The surface that this nanobody covered on a Clostridium acylphosphatase was built around a helix bearing two phenylalanines, a leucine and a lysine. A glycine-rich loop led into the helix, and a second loop nearby offered backbone groups for hydrogen bonding and another phenylalanine. All structures and outcomes described here were computed rather than measured, with each sequence change judged by how its predicted interface fared.

The target sequence: MVRKSLIIKGKVQGVGFRFFNKLSCNGLMLTGFAKNLDNGDVLVEVQGNLSDIDKLINILYKGNGFCKTSSIKITDIPLNHNEKNFNMY

The starting nanobody, a VHH of 122 residues: QVQLQESGGGLVQAGGSLRLSCAKSGRTSGIVAMGWFRQAPGKEREFVAAIDLRNGDTNYADSVKGRFTILRDKGMNTAYLQMNSLEPEDTAVYYCAAIRLVVPVAGSKSFWGQGTQVTVSS

Backbone model:
Amino acid sequence: MVRKSLIIKGKVQGVGFRFFNKLSCNGLMLTGFAKNLDNGDVLVEVQGNLSDIDKLINILYKGNGFCKTSSIKITDIPLNHNEKNFNMY
Amino acid sequence: QVQLQESGGGLVQAGGSLRLSCAKSGRTSGIVAMGWFRQAPGKEREFVAAIDLRNGDTNYADSVKGRFTILRDKGMNTAYLQMNSLEPEDTAVYYCAAIRLVVPVAGSKSFWGQGTQVTVSS
């Protein structure tokens, strides 16, 4: 079990991207959150099995037809043992 | 492959209400969410609301929170957008959307309706 910080650039605000993240993470049994940043990026923190996080990253790059991920900066971060859900902020 | 049929658009006075509906048909296996986007003249298409068809989780754009409600029917073939307290700024073509999510293979695809016009007069 690992936790990752994803700073996601692209066409990712105002296009349902945080909901797309929540939908995808629920399907992969990942916890965390998605948050719009003031600079137009989205912060996603995600926690679970490394292989499932890799699947999420692939889903985000493929997109859904309106969202477009141009890059993701990935950083390892400490686990949050209290976390049970994936939230949108 | 997936067909989305929208209905319920029209002309309404400010402060009024409309209910949009969208029915999915065809190859609907793997559709896990439905939602609504809108596009006003001269603007880009923007997110309005979405619902997870399996667990009922919803999300709304800040501009419509408290006024719009997205719902699903029991059969999960139809999503509804109840639009209350409509404002002239809500005038747009409203597009139904559906998302097929293929897990664990980690794929997704979006499908779109043809759109329905909503016009809110002052």

Numbering runs sequentially along each chain and follows no antibody scheme. In the starting model, residues from the nanobody's three binding loops, CDR1, CDR2 and CDR3, gathered around the target's F19 and L23. The framework took part too, with F37 and F47 against the target's V15 and W112 against its F66. Each new design made substitutions in the best nanobody so far, called the working design.

The first design was A50V+D57S, both in CDR2. A50 had rested against the target's F19, and D57 had formed a salt bridge with its K22. The predicted effect was negative, and the nanobody could not be placed reliably. Serine lacks the charge for that bridge and valine may have crowded the ring, so either could have been responsible.

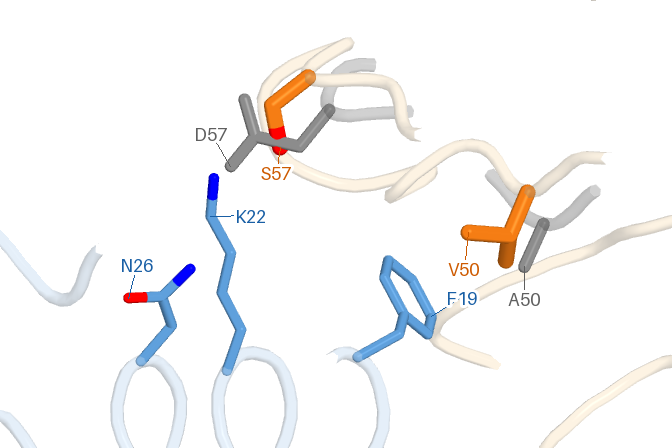
A50V and D57S beside target F19, K22 and N26, with old side chains in gray, new ones in orange and target residues in blue. Here and below, any dashes link polar atoms that lie close in one sampled model; a bond that most other predictions lack is treated as absent in the text.

D52E+S110A lengthened a CDR2 aspartate that lay against target L23 and removed a CDR3 hydroxyl that hydrogen-bonded to the backbone of target N64. This design scored below the starting nanobody and gave no dependable pose. Alanine's side chain cannot make that hydrogen bond, and the longer glutamate may have fitted poorly.

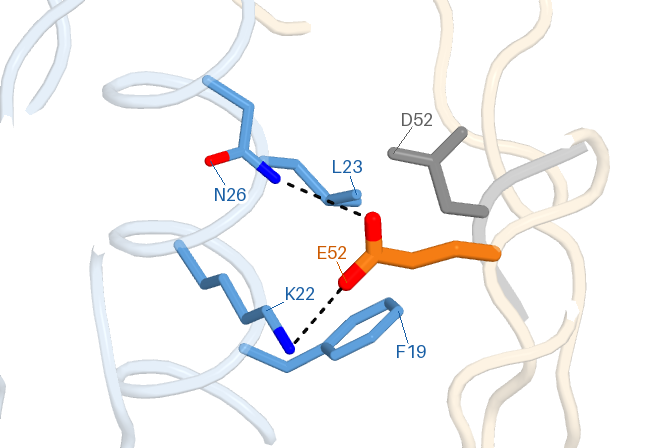
D52E with the target's F19, K22, L23 and N26.

In D52W+L101T, both original residues had touched the target's L23, one from CDR2 and one from CDR3. The pair was predicted to bind far worse. No trustworthy structure emerged, but a bulky ring at one position and a shorter, more polar side chain at the other could have spoiled the fit around that leucine.

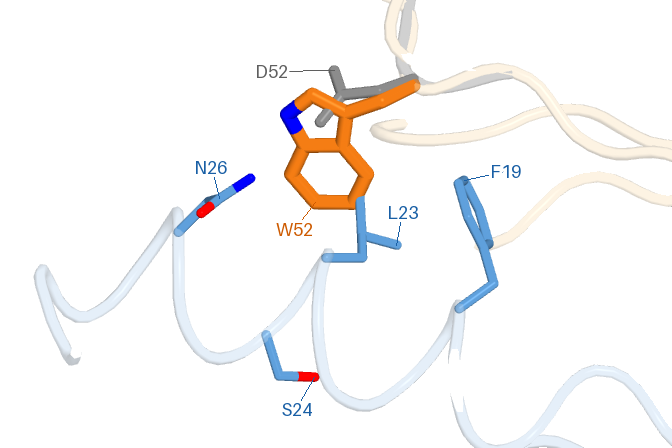
D52W, laid onto the working design's pose, near target F19, L23, S24 and N26.

Next came A33P+P104I. A33 in CDR1 had contacted both F19 and L23 of the target, while P104 in CDR3 only grazed target K55. The predicted effect was negative. Proline kept the L23 contact but lost F19, the new isoleucine remained peripheral, and the nanobody's I99 shifted from target L23 to N64. Disturbed packing around position 33 seemed the likelier cause.

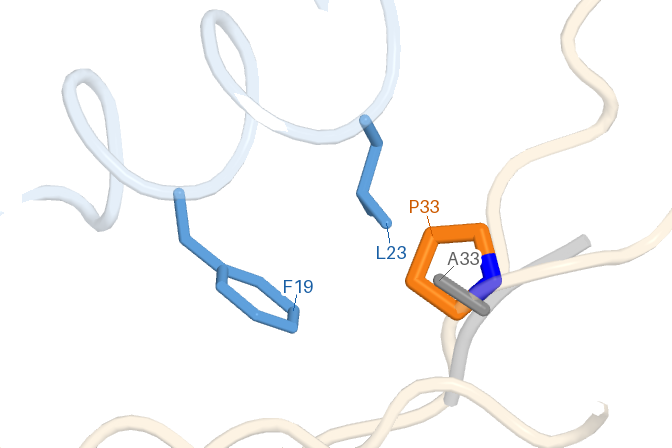
A33P next to the target's F19 and L23.

A50K+T58P replaced the alanine on target F19 and a CDR2 threonine that brushed target M88. It scored far below the working design, with no reliable placement. Burying a charge beside a phenylalanine is often costly, and proline may have distorted the CDR2 backbone.

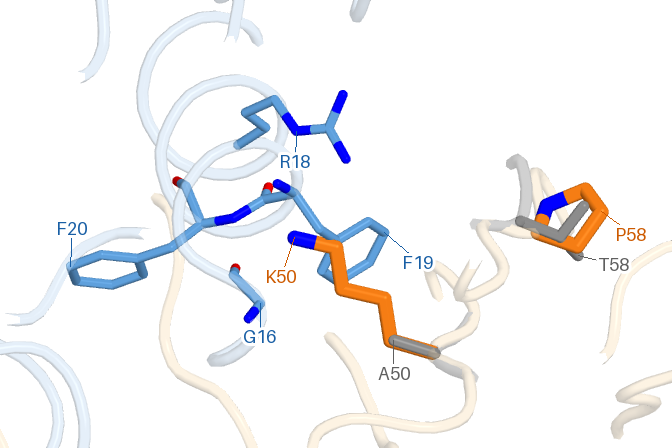
A50K and T58P, superimposed on the working design's pose, with target G16, R18, F19 and F20.

I99Y+L101I altered two CDR3 residues that both leaned on the target's L23. The prediction was essentially unchanged, so the starting sequence stayed in place. Tyrosine reached target F20, L23 and N64, and isoleucine touched L23 and S24. Meanwhile, the nanobody's V32, A33 and S108 lost their packing on target L23, F19 and F20, respectively, so gains and losses may have cancelled.

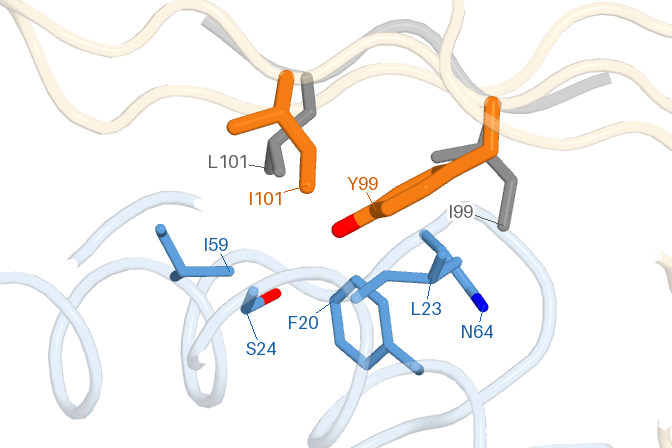
I99Y and L101I among target F20, L23, S24, I59 and N64.

D52G+S108R removed the aspartate side chain beside target L23 and enlarged a CDR3 serine that sat on target F20 and hydrogen-bonded to the backbone of target G63. The design was predicted to bind worse, and its pose was uncertain. Arginine may have been too long for the serine's niche, or glycine may have loosened CDR2.

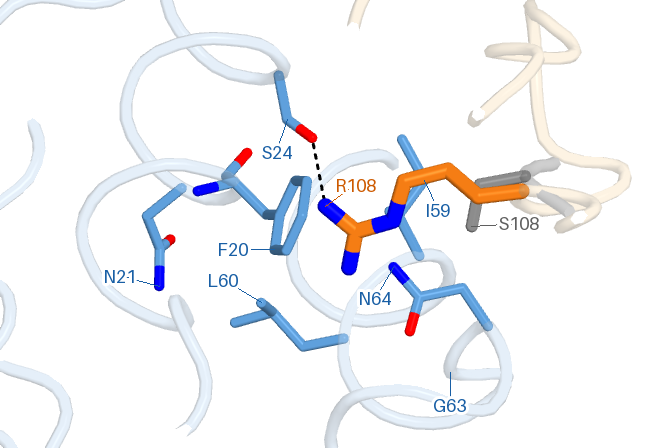
S108R with the target's F20, N21, S24, I59, L60, G63 and N64.

A33I+I99V added bulk where alanine met target F19 and L23, and trimmed the isoleucine that also met L23. The predicted effect was strongly negative. There was no credible pose to inspect, though the result, like that of the proline design, suggested that position 33 had little tolerance for anything larger than alanine.

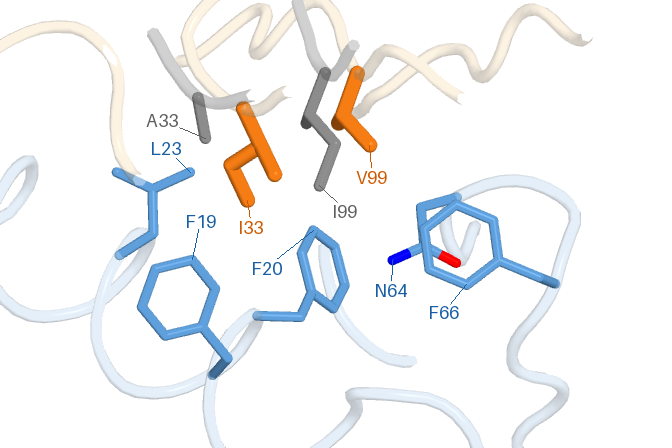
A33I and I99V near target F19, F20, L23, N64 and F66.

D52G+L101Y changed two neighbors of the target's L23, shrinking one and making the other aromatic. It scored far below the working design and could not be positioned with confidence. Every design that replaced D52 had fallen short, hinting that aspartate helped shape CDR2, although each had carried a second substitution.

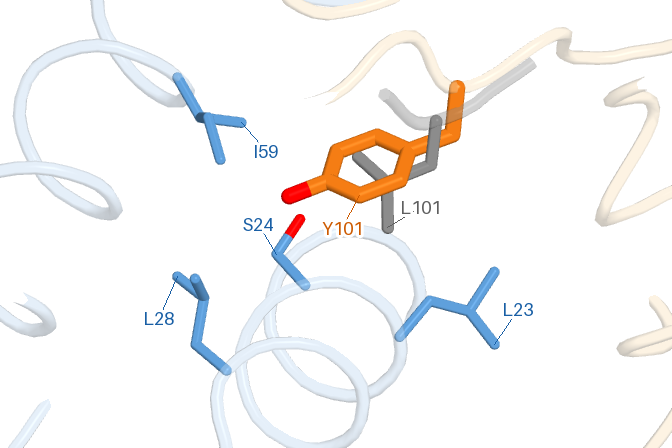
L101Y beside the target's L23, S24, L28 and I59.

N59L+I99L put leucine in place of a CDR2 asparagine lying on target F19 and M88 and of the CDR3 isoleucine on target L23. The predicted effect was positive, and this became the working design. The nanobody's L59 kept both contacts and added target R18, L99 moved over to target F20, and V103 picked up target G27. Leucine plausibly suited a patch of phenylalanine, methionine and arginine's hydrocarbon stem better than a polar amide did, but the two substitutions were not tested separately.

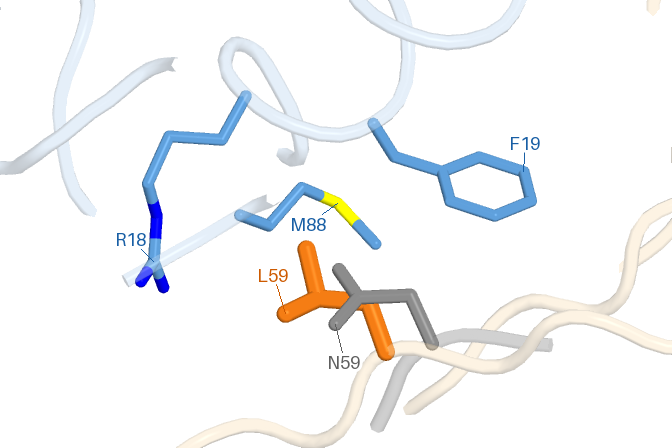
N59L with target R18, F19 and M88.

On that background, N55D+D57E added a CDR2 charge where asparagine had skimmed target N26 and lengthened the acid paired with target K22. It scored about level with the working design and was not kept. The nanobody's D55, E57 and D52 all formed salt bridges with that lysine, and E57 also reached target M88, while A33 lost target F19 and P104 lost target K55. Extra acids around a single lysine probably offered diminishing returns.

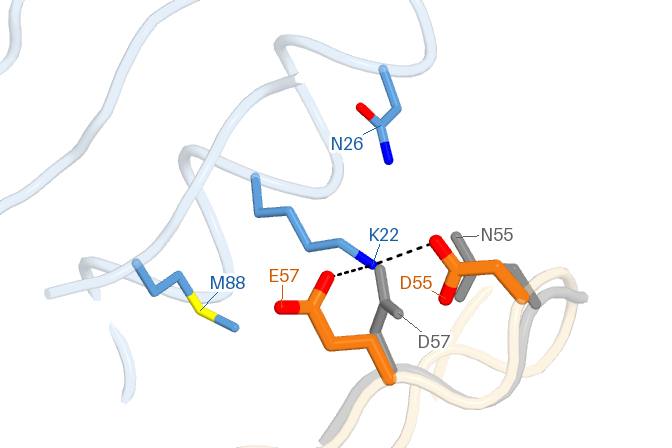
N55D and D57E near the target's K22, N26 and M88.

A50V+L59F enlarged two residues on the target's F19, the second of which also touched its R18 and M88. This design was predicted to bind far worse. Both new side chains kept their partners, but elsewhere the nanobody's D57, L101 and P104 lost packing contacts while A106 gained some. Added bulk over F19 may have nudged the nanobody out of register.

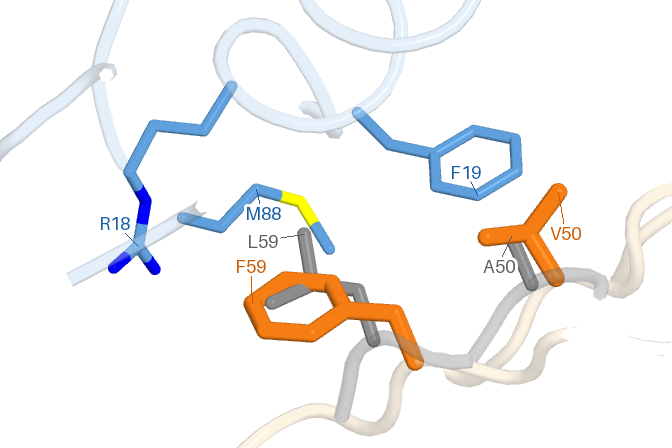
A50V and L59F against target R18, F19 and M88.

A33N+L59F combined the same phenylalanine, again replacing the leucine on target R18, F19 and M88, with an amide where alanine had met target F19 and L23. The predicted effect was strongly negative. N33 lost F19, F59 retained the leucine's partners, and the nanobody's R54 gained a hydrogen bond to the backbone of target L23. The shared phenylalanine was a suspect, as was a polar group in a hydrophobic spot.

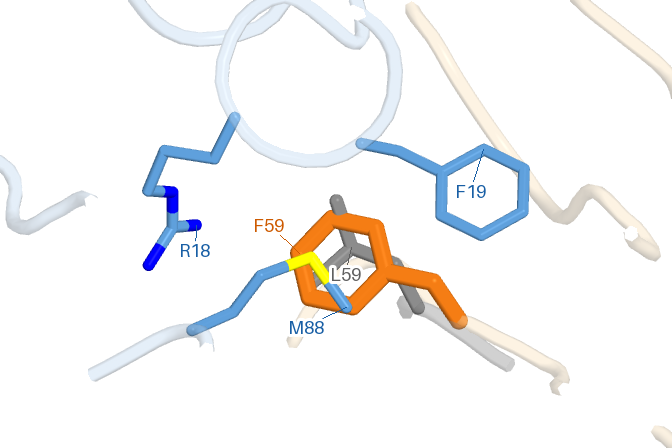
L59F alongside the target's R18, F19 and M88.

In T58W+S108I, the threonine had been at the fringe of target F19 and M88, while the serine had touched target F20 and bonded to the backbone of G63. The prediction hardly moved, and the working design was retained. Tryptophan stayed at the edge. Isoleucine traded the hydrogen bond for packing on target F20, L23 and S24, but the nanobody's D52 and L101 let go of L23, and L99 switched from target F20 to F66. It looked like an even exchange.

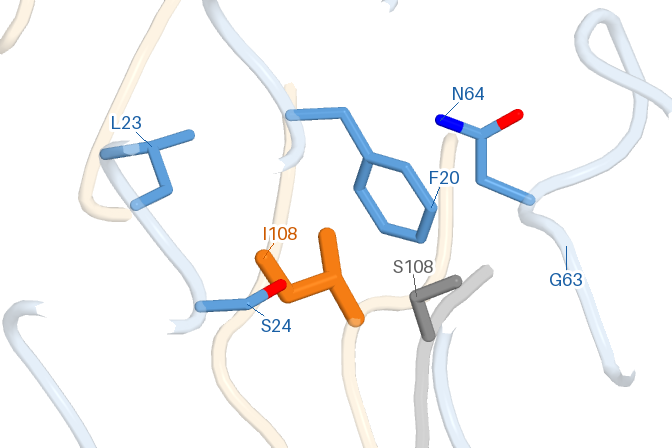
S108I with target F20, L23, S24, G63 and N64.

I51P+L101I changed a CDR2 residue in glancing contact with target F19 and the leucine on target L23 and S24. It scored far below the working design, without a convincing pose. Because L101I had appeared earlier in a neutral design, suspicion fell mainly on proline, which removes a backbone hydrogen-bond donor and may have disrupted the strand carrying the nanobody's A50.

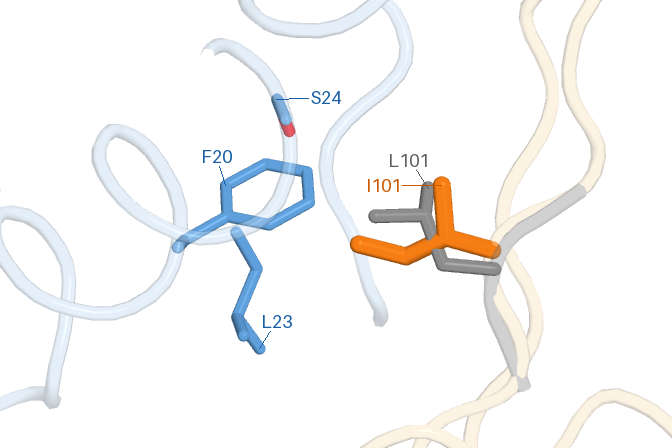
L101I near the target's F20, L23 and S24.

L99W+S110V made two changes in CDR3, where leucine had rested on target F20 and serine had touched target F66 while hydrogen-bonding to the backbone of N64. The pair was predicted to bind far better and was carried forward as the working design. Tryptophan spanned target F19 and L23, and valine lay against target N64 with a hydrogen bond between their backbones. Framework R45 gained target F66, although D52 and L101 lost target L23 and V103 lost target G27. A broad ring probably covered the hydrophobic helix well, while valine may have favored the extended backbone needed for pairing.

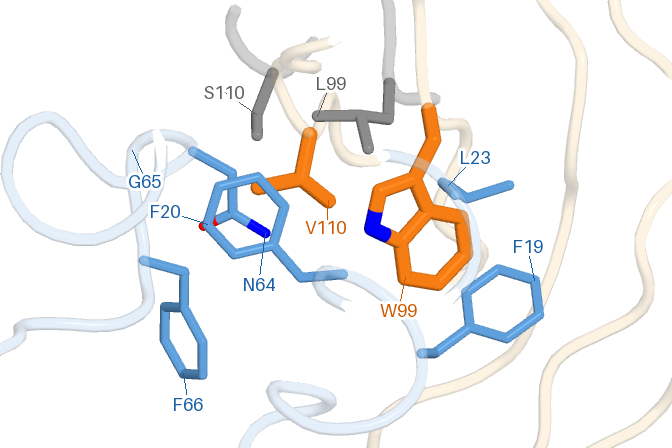
L99W and S110V among target F19, F20, L23, N64, G65 and F66.

D57W+S108N replaced the aspartate bridging to target K22 and a serine that now only skirted target F20, L23, G63 and N64. The predicted effect was strongly negative. Tryptophan still lay against K22 but could not pair with it as an acid does, while asparagine touched F20 and hydrogen-bonded to target S24. Losing the salt bridge was a plausible cause, consistent with the earlier decline with serine at 57 and the tolerance of glutamate.

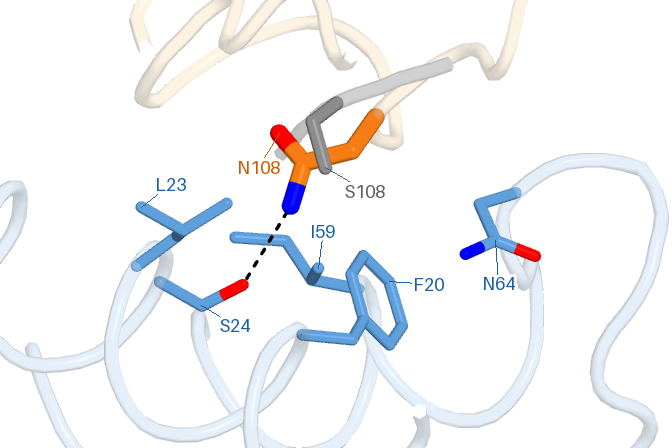
S108N beside the target's F20, L23, S24, I59 and N64.

W99I+V110T restored the original isoleucine where tryptophan had covered target F19 and L23, and introduced a hydroxyl where valine had paired with target N64. It scored below the working design. Isoleucine touched target L23 and F66 but missed F19, and threonine bonded to the N64 backbone without the backbone-to-backbone pairing. Framework contacts with target V15 and F66 were also lost, and gains by the nanobody's D52 and A106 apparently did not compensate.

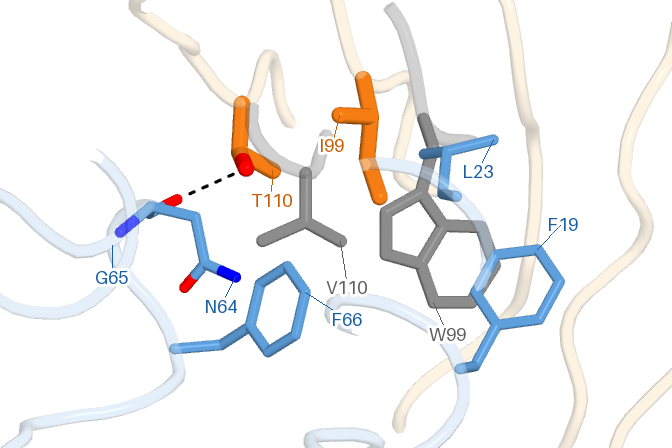
W99I and V110T with target F19, L23, N64, G65 and F66.

G107R+V110S exchanged a CDR3 glycine lightly touching target S24 and I59 for arginine, and returned the valine on target N64 to serine. This design was predicted to bind far worse. Arginine found no stable partner, serine bonded to the N64 backbone without valine's packing or backbone pairing, and W99 lost target L23, though V103 and A106 gained contacts. Either substitution could have reshaped CDR3, since glycine permits turns that other residues resist.

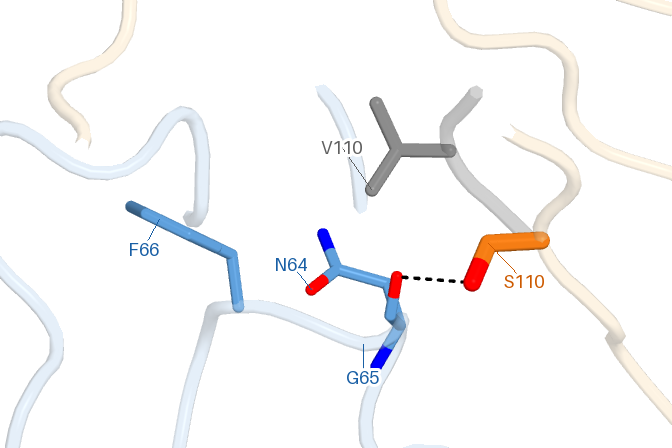
V110S next to the target's N64, G65 and F66.

The best design overall was therefore the one produced by L99W+S110V, which differed from the start by N59L+I99W+S110V. It was predicted to bind far better than the starting nanobody, with a confidently modelled interface.

Its sequence: QVQLQESGGGLVQAGGSLRLSCAKSGRTSGIVAMGWFRQAPGKEREFVAAIDLRNGDTLYADSVKGRFTILRDKGMNTAYLQMNSLEPEDTAVYYCAAWRLVVPVAGSKVFWGQGTQVTVSS

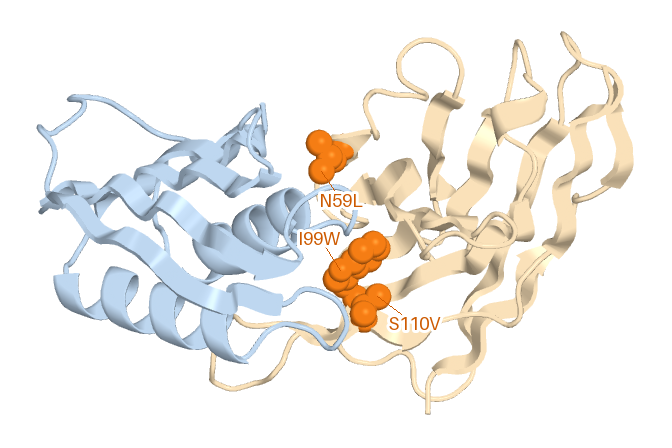
The whole final complex, with the target in pale blue, the nanobody in pale orange and the side chains of N59L, I99W and S110V as orange spheres.

Taken together, the predictions favored closely fitted hydrophobic cover for the target's F19 and L23. On the nanobody, that meant tryptophan at 99, leucine at 59 and small alanines at 33 and 50. They also favored an acid at 57 for target K22, and valine at 110 with its backbone paired to target N64. The unchanged framework completed the interface, with F37 and F47 on target V15, F47 bonded to the backbone of target G14, E44 bridged to target K11, and F37, R45 and W112 around target F66.

Because substitutions came in pairs, the preferences at single positions remained inferences. The designs that scored lower suggested avoiding larger residues at 33 and 50, phenylalanine at 59, replacement of D52, loss of the charge at 57, proline in CDR1 or CDR2, and arginine at 107 or 108. Extra contacts alone were not enough: the predictions favored side chains sized to fit over the target's helix while preserving the salt bridge and backbone hydrogen bonds around it.